A lysine on an exposed strand lay at the heart of this site on beta-L-arabinobiosidase (hypBA2) from Bifidobacterium longum subsp. longum, offering a charged tip for polar partners and a hydrocarbon stem for aromatic rings. The binder was an antibody Fv. All structures and binding changes were computed, and none was checked by measurement.

Target sequence: TNVDSASKSTTNVAKDADVTGTTYAEKDTNYPAKNAVDGKTVMESFWGTKGSENKTDTLNIKFKDGKQKIDDIRLYFYQSSSSQTISGYAEPANYKLEYQKDDGTWAPIADQVRTPNYAGANYNRIQFTPVETTTIRVTFTPQAGMAVGVKEIEAYNT

Starting Fv: VH: QVQLVQSGAEVKKPGASVKVSCKAFGYTFTGHALHWVRQAPGQGLEWVGWINPNSGDTNYAQKFQGRVTMTRDTSISTAYMELSRLRSDDTAVYYCARVRWGYDAFDIWGQGTMVTVSS VL: DIQMTQSPSSVSASVGDRVTIACRASESISSYLNWYQQRPGKAPQLLIYAASRLQSGVPSRFSGSGSGTDFTLTINSLQPEDFATYYCQQSWYYPWTFGGGTKLEIK

This is the structural model for those sequences.
């Protein structure tokens, strides 16, 4: 596959991505990692970490179409509310965005502008200096006593 | 022009409490996490914890759980760290520091507040 | 907790020398490794973030390298203002932890 270095796009390149390598993905069959990349931001379709014994959990996103140029990530968190039957979820205390370099090592995504700066309860937009990569990962630190639910992660070249 | 200005030095007896303030200037106070780091005389740096000034949520190093309380007053762009049941090994300079999201590095530090605990 | 081991604990060097300071994490921290300079009586100041990126205003004689567990700060052509204590620090997950420091002294 060729890197599309010349165009800006509204195509979400994370949709239907390979989520192999995600921690806790195989241990929670009700809220599997594939729900974070299925193109749905509704409350019933999320990757959930409730029950994880890990201090952090990492969502691994290998783009379906190979190397992509991206500069815009959108994260949608599931938050348990009084009207929900699924409890114990809140936005993370922190999240770390990384891309995989050609040599297989990971680097923090540079020059991030987060809207909001903290993890917002639902929608989060992260804009950054473009990277060309096959794979991104996001590592989540939960709030004390809570689990993290990711309804969707999207990636764009805007 | 971005700066963090801390309250002045404190001298306390064992068993007392201390509350150190950290006032932010030149940036949106609620837009960045604020951490506290201490340094005993002649020693290295030790992380105490952080506060999200927007939500009030905190995270403390286990060593300080039960003795530290971090709060803030968003109307005056000021964060506070209170440490109770002081003992002599709490003698240190206490720094507040701003975190730059994404890299998670302390890009702005307060000048430090010396807290001396002696009998 | 992630332990950060910094070496050497002190180094004696002359103006113009090249100095290398090592920092090792007890488990992988990816590239979430920061370096700070602290002059006597002053607060620490950020030098390097994300293992290798230079903070604005920091002279190019400072450089950082490494990923995973092994990291290095290099200072080329030491200047009089560089005699200070240097700390590495991981920000991969809580509690954030610092190396023990390296005191760089004039020879």
């Amino acid at each position: 596959t060729n890197v599309d270095s010349a165009s800006k796009s509204t195509t979400n390149v994370a949709k239907d991505a390979d989520v192999t390598g995600t921690t806790y993905a195989e241990k929670d069959t009700n809220y599997p990692a594939k729900n974070a990349v299925d193109g749905k931001t509704v409350m019933e379709s999320f990757w959930g970490t409730k029950g994880s014994e890990n201090k952090t959990d990492t969502l691994n996103i290998k783009f379906k179409d190979g190397k992509q140029k991206i500069d815009d990530i959108r994260l949608y968190f599931y938050q348990s509310s009084s009207s929900q039957t699924i409890s114990g979820y809140a936005e993370p205390a922190n999240y770390k965005l990384e891309y995989q370099k050609d040599d297989g090592t990971w680097a923090p995504i540079a020059d991030q502008v987060r809207t909001p700066n903290y993890a917002g309860a639902n929608y989060n937009r992260i804009q950054f200096t473009p990277v060309e990569t096959t794979t991104i990962r996001v590592t989540f630190t939960p709030q004390a006593g809570m689990a993290v639910g990711v309804k969707e992660i999207e990636a764009y070249n805007t | 022009q971005v700066q963090l200005v801390q309250s002045g030095a404190e001298v306390k007896k064992p068993g007392a409490s201390v509350k150190v303030s950290c006032k932010a200037f030149g940036y949106t106070f609620t837009g960045h996490a604020l951490h506290w780091v201490r340094q005993a005389p002649g020693q290295g740096l030790e992380w105490v914890g952080w506060i999200n000034p927007n939500s009030g949520d905190t995270n403390y190093a286990q060593k300080f759980q039960g003795r530290v309380t971090m709060t803030r007053d968003t109307s005056i762009s000021t964060a506070y760290m209170e440490l109770s049941r002081l003992r002599s090994d709490d003698t240190a300079v206490y720094y507040c520091a701003r975190v730059r999201w994404g890299y998670d590095a302390f890009d702005i530090w307060g000048q430090g507040t010396m807290v001396t605990v002696s009998s | 907790d992630i332990q950060m081991t910094q070496s050497p604990s002190s180094v004696s060097a002359s103006v113009g020398d090249r100095v290398t300071i090592a920092c090792r994490a007890s488990e992988s921290i990816s590239s979430y490794l920061n370096w700070y300079q602290q002059r006597p009586g002053k607060a620490p100041q950020l030098l390097i973030y994300a293992a290798s990126r230079l903070q604005s205003g920091v002279p190019s004689r400072f450089s950082g390298s490494g990923s995973g567990t092994d990291f290095t700060l290099t200072i080329n052509s030491l200047q009089p203002e560089d005699f200070a204590t240097y700390y590495c620090q991981q920000s991969w997950y809580y509690p954030w932890t610092f190396g023990g420091g390296t005191k760089l002294e004039i020879k």

H: and L: mark the binder's heavy and light chains, and unprefixed residues belong to the target. Numbering is sequential along each chain.

At the start, that lysine, K96, formed a salt bridge with H:D104 and lay against L:Y32 and L:W92. Heavy-chain loops gathered around N117 and Y118, while CDR-L3 reached K55 and T56.

## Step 1: H:A33G + H:D57N

When the binder took on H:A33G + H:D57N, the predicted result was improved binding. In CDR-H2, the aspartate had lacked a steady partner, whereas asparagine, whose amide can both donate and accept, hydrogen-bonded to Q143. The glycine in CDR-H1 gave up only a faint touch on Y118. The new bond may have helped, though neither swap was tested alone. Both were kept.

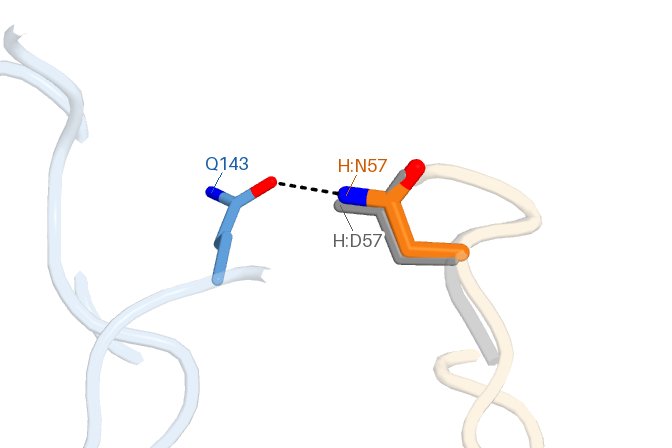
H:D57N near Q143, with the old side chain gray, the new one orange and target residues blue. Here and below, any dashes link polar atoms that lie close in one sampled model; the description keeps to bonds found in a majority of the models.

## Step 2: H:N52T + L:Y32F

H:N52T + L:Y32F was a large loss for predicted binding. H:N52 had only grazed Y118, but L:Y32 in CDR-L1 had rested against K96, E98 and P108. Phenylalanine removes its hydroxyl, and threonine adds a branch near the CDR-H2 backbone. The variant could not be placed reliably on the target, so its contacts offered no explanation. It was dropped.

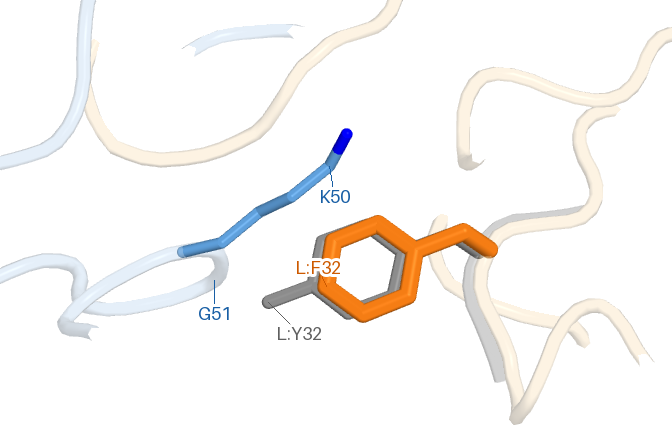
L:Y32F near K50 and G51, with the old binder laid onto the new pose.

## Step 3: H:G33A + L:W96Y

The modelled interaction between the target and the H:G33A + L:W96Y variant benefited. The CDR-L3 tryptophan had made no lasting contact, but tyrosine hydrogen-bonded to K96, its hydroxyl a plausible acceptor for the lysine's charged tip. The restored alanine, like the glycine, had no steady partner. Both swaps were carried forward.

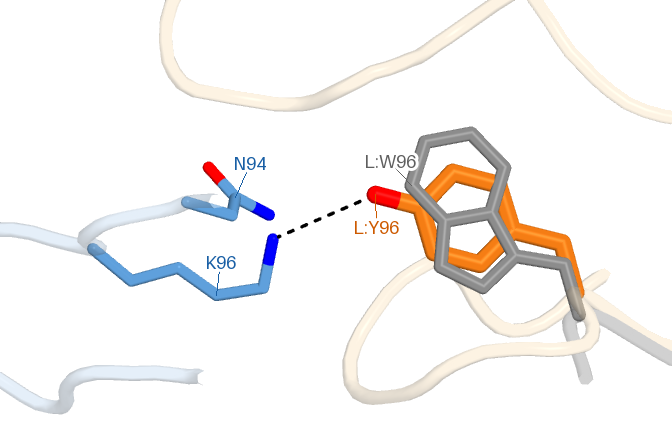
L:W96Y with N94 and K96.

## Step 4: H:V99L + H:R100Y + L:Y93T

The likely effect of H:V99L + H:R100Y + L:Y93T was that predicted binding got neither stronger nor weaker. Neither new CDR-H3 side chain engaged the target, and the arginine's brush with D111 disappeared. L:Y93 had covered K55, T56 and T141, while the smaller threonine only skimmed K55 and T56. The ring seemed dispensable, but the swaps were not kept.

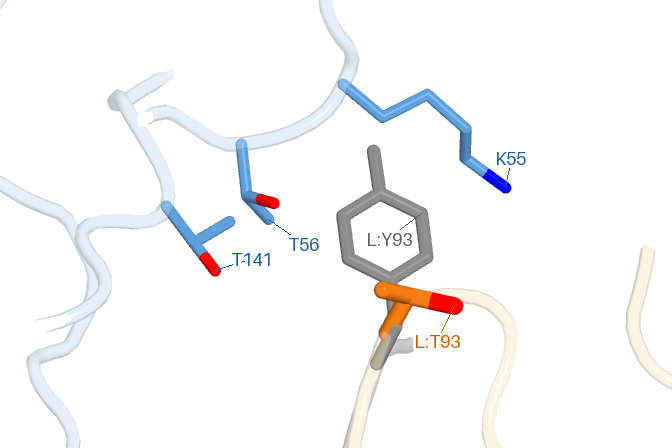
L:Y93T with K55, T56 and T141.

## Step 5: H:R100Y + L:A50Y + L:Y93T

With H:R100Y + L:A50Y + L:Y93T, the computed result was a large loss of binding. The repeated swaps behaved as before. In CDR-L2, alanine had just reached P108; tyrosine pressed on A107 and P108 and hydrogen-bonded to E98, while L:S31 and L:Y32 lost their hold on P108. The bulky ring may have displaced useful neighbours. The step 3 design stayed.

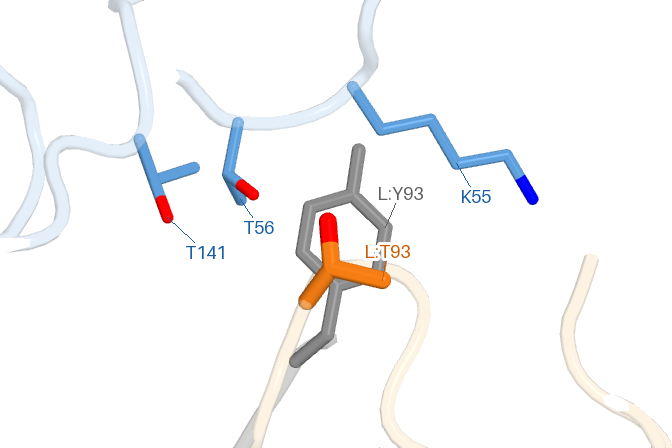
L:Y93T beside K55, T56 and T141.

## Step 6: H:H32N + H:S55I + L:A50Y

H:H32N + H:S55I + L:A50Y was a loss for predicted binding. H:N32 grazed N117 as the histidine had, and H:I55 traded serine's packing on Y118 for a faint touch on E91. This time L:Y50 lay against P108 and A110 and bonded to the I109 backbone, while H:Y103 left P108. Crowding there was again plausible, as was a cost at Y118. Although H:W101 gained contacts, the swaps were discarded.

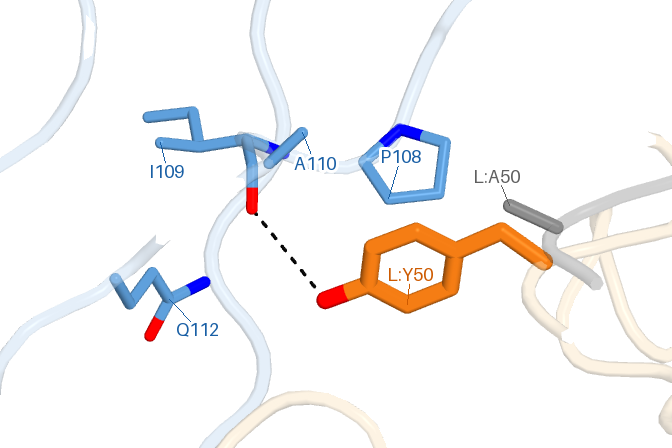
L:A50Y with P108, I109, A110 and Q112.

## Step 7: H:G31Y + H:R100Y + L:Y93T

The target's computed interaction with the H:G31Y + H:R100Y + L:Y93T variant was essentially unaffected. H:Y31 only brushed N117, as glycine had. H:Y100 bonded to the Q112 backbone, and L:T93 held only T56. Elsewhere, H:N57 regained its Q143 bond, lost in step 3, and L:D1 paired with K55, but H:Y103 left P108. Gains and losses may have cancelled, and nothing was kept.

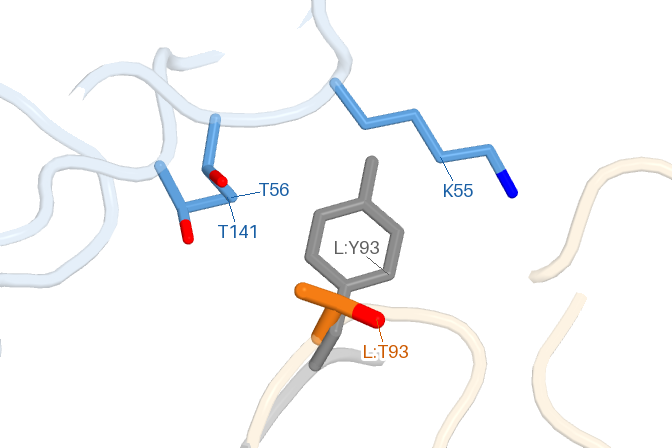
L:Y93T near K55, T56 and T141.

## Step 8: H:R100Y + H:G102A + L:Y93T

The expected effect of H:R100Y + H:G102A + L:Y93T was slightly stronger binding. In CDR-H3, glycine had skimmed Q112 and R114, whereas alanine's methyl group settled against Q112. H:Y100 had no steady partner, and L:T93 lightly touched K55 and T56. H:N57 bonded to Q143, and the L:Y94 backbone to K55. Alanine may have filled a small gap or steadied the loop, but it was not tested alone. This became the best design so far.

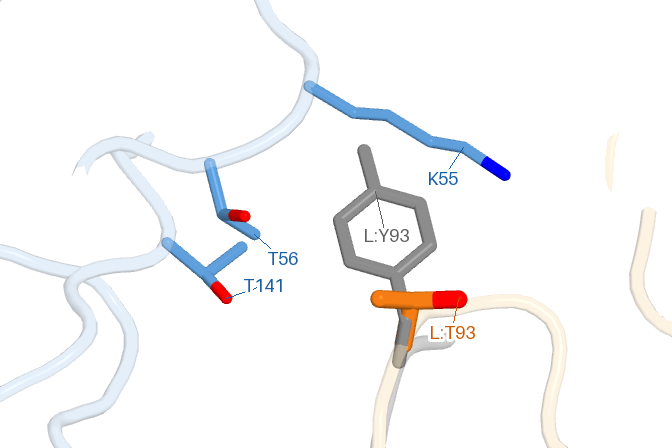
L:Y93T alongside K55, T56 and T141.

## Step 9: H:Y100W + H:W101Q

Taking on H:Y100W + H:W101Q brought no clear change in predicted binding. H:W100 just reached Q112. H:Q101 lay against N117 and Y118 as the tryptophan had, and H:N52 joined in on Y118, suggesting that this patch did not demand a large ring. Neither swap was retained.

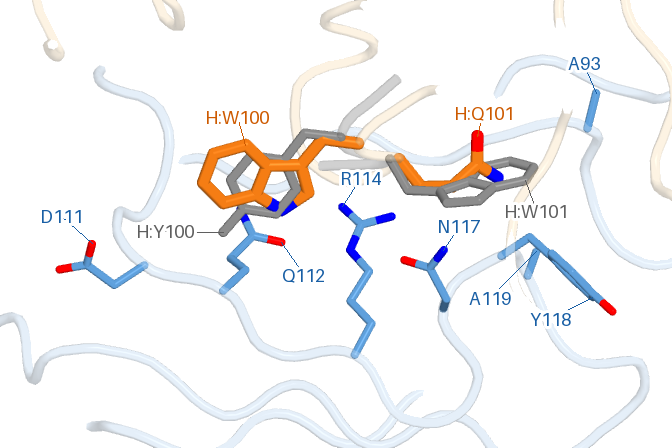
H:Y100W + H:W101Q with Q112, R114, N117 and Y118.

## Step 10: H:A102G + L:S28E

H:A102G + L:S28E was predicted to be binding-neutral. Glycine exchanged packing on Q112 for glancing contacts, and L:E28, like the serine, found no steady partner. The CDR-H1 backbone gained hydrogen bonds to Y118, perhaps compensating as H:N54 lost its own and L:W92 left E98. The step 8 design stayed.

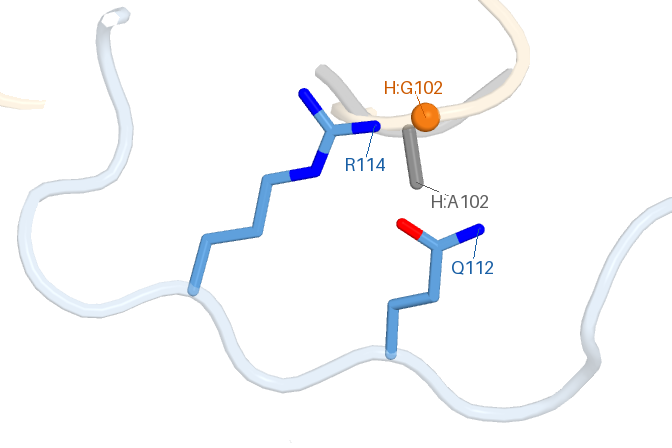
H:A102G with Q112 and R114.

## Step 11: H:A33S + H:W101Y + H:A102G

The modelled interaction with the H:A33S + H:W101Y + H:A102G variant was about unchanged. H:S33 found no partner, tyrosine took over the packing on N117 and Y118, and glycine again loosened the contact with Q112. Any benefit from the H:A102 methyl therefore seemed small or replaceable. The swaps were set aside.

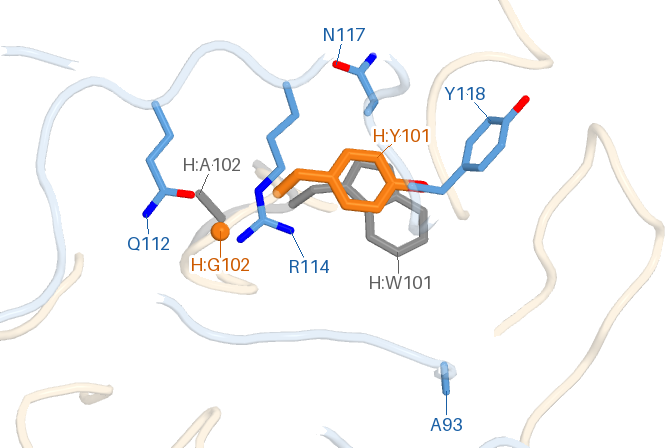
H:W101Y + H:A102G with Q112, R114, N117 and Y118.

## Step 12: H:H32Y + H:V99I + H:Y100W + H:W101H + L:T93I

The likely effect of H:H32Y + H:V99I + H:Y100W + H:W101H + L:T93I was slightly stronger predicted binding. Faint touches became firm packing for H:Y32 on N117 and for L:I93 on K55 and T56, where isoleucine could suit the lysine stem and threonine methyl. H:H101 preserved contact with N117 and Y118, H:W100 grazed Q112, and H:I99 made no steady contact. L:W92 left E98, and L:Y94 lost its K55 bond. No single swap could be credited, and all were carried forward.

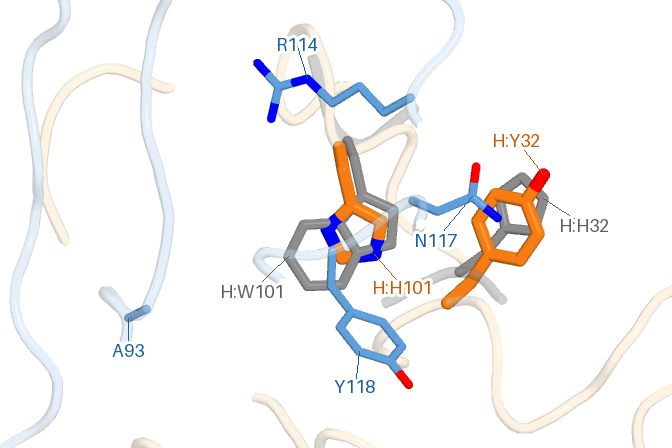
H:W101H + H:H32Y with A93, R114, N117 and Y118.

## Step 13: L:I93D

When the binder took on L:I93D, the predicted result was a loss of binding. Aspartate formed a salt bridge with K55 but let go of T56. Contacts shifted elsewhere too: H:Y103 and H:D104 gained some, while H:G31 lost its bond to N117, H:W50 left A93 and L:Y94 lost its bond to N94. An exposed salt bridge may not have repaid the lost packing and the cost of stripping water from a charge. Isoleucine stayed.

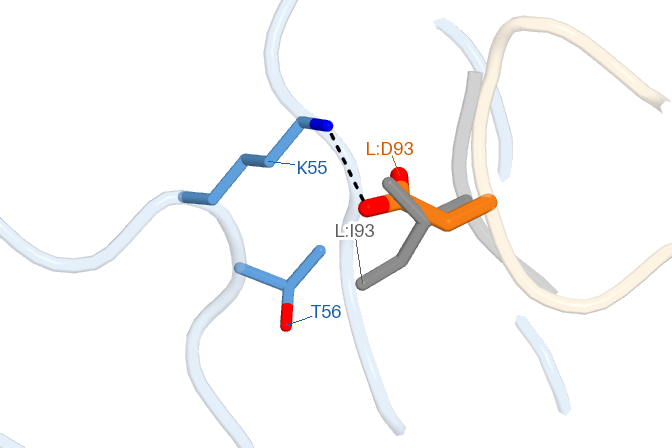
L:I93D with K55 and T56.

## Step 14: H:A33W + L:I93T

H:A33W + L:I93T was neutral for computed binding. Unlike alanine, the tryptophan reached A93 and Y118, but H:W50 lost A93 and H:N54 lost Y118, so it appeared merely to replace its neighbours. Threonine again only skimmed K55 and T56. Neither swap was adopted.

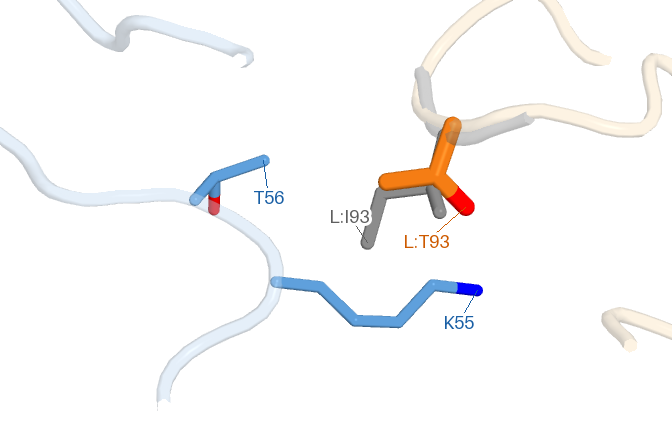
L:I93T with K55 and T56.

## Step 15: H:H101V + L:S30N

The predicted interaction between the target and the H:H101V + L:S30N variant suffered. L:N30 preserved serine's hydrogen bond to E98. Valine held N117 but not Y118, which tryptophan, glutamine, tyrosine and histidine had all reached, and H:Y103 lost its bond to the Q112 backbone. Despite contacts gained at Q143, N94 and K96, the short, branched valine may have cost too much, though it was not tested alone. Both swaps were dropped.

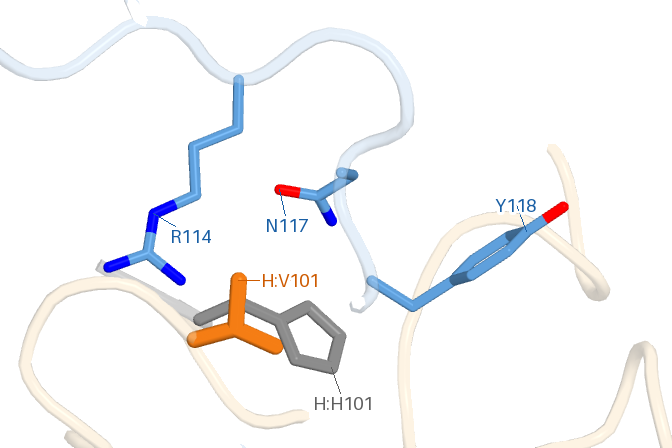
H:H101V with R114, N117 and Y118.

## The resulting design

The step 12 design was the best overall, with a confidently modelled interface and far better predicted binding than the start. Its net changes were H:H32Y + H:D57N + H:V99I + H:R100W + H:W101H + H:G102A + L:Y93I + L:W96Y.

Final Fv: VH: QVQLVQSGAEVKKPGASVKVSCKAFGYTFTGYALHWVRQAPGQGLEWVGWINPNSGNTNYAQKFQGRVTMTRDTSISTAYMELSRLRSDDTAVYYCARIWHAYDAFDIWGQGTMVTVSS VL: DIQMTQSPSSVSASVGDRVTIACRASESISSYLNWYQQRPGKAPQLLIYAASRLQSGVPSRFSGSGSGTDFTLTINSLQPEDFATYYCQQSWIYPYTFGGGTKLEIK

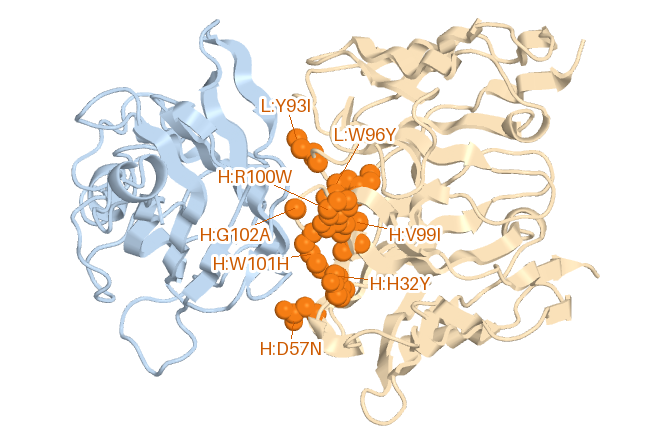
The whole final complex, target pale blue and binder pale orange, with side chains that differ from the start as orange spheres.

The predictions favored surrounding K96 with an acid at H:104, aromatic rings at L:32 and L:92, and a tyrosine at L:96, although that tyrosine's hydrogen bond came and went. At N117 and Y118, they favored tyrosine at H:32 and a side chain at H:101 able to reach both. Neutral polar groups at H:57 and L:30 suited Q143 and E98, while H:Y103 bonded to the backbone of I109, D111 and Q112. A small residue fitted at H:102, and an uncharged one, isoleucine in the best design, at L:93.

They disfavored aspartate at L:93 and the H:N52T + L:Y32F pair, and, less certainly, tyrosine at L:50 and valine at H:101. New contacts that came at a neighbour's expense tended to bring no predicted gain.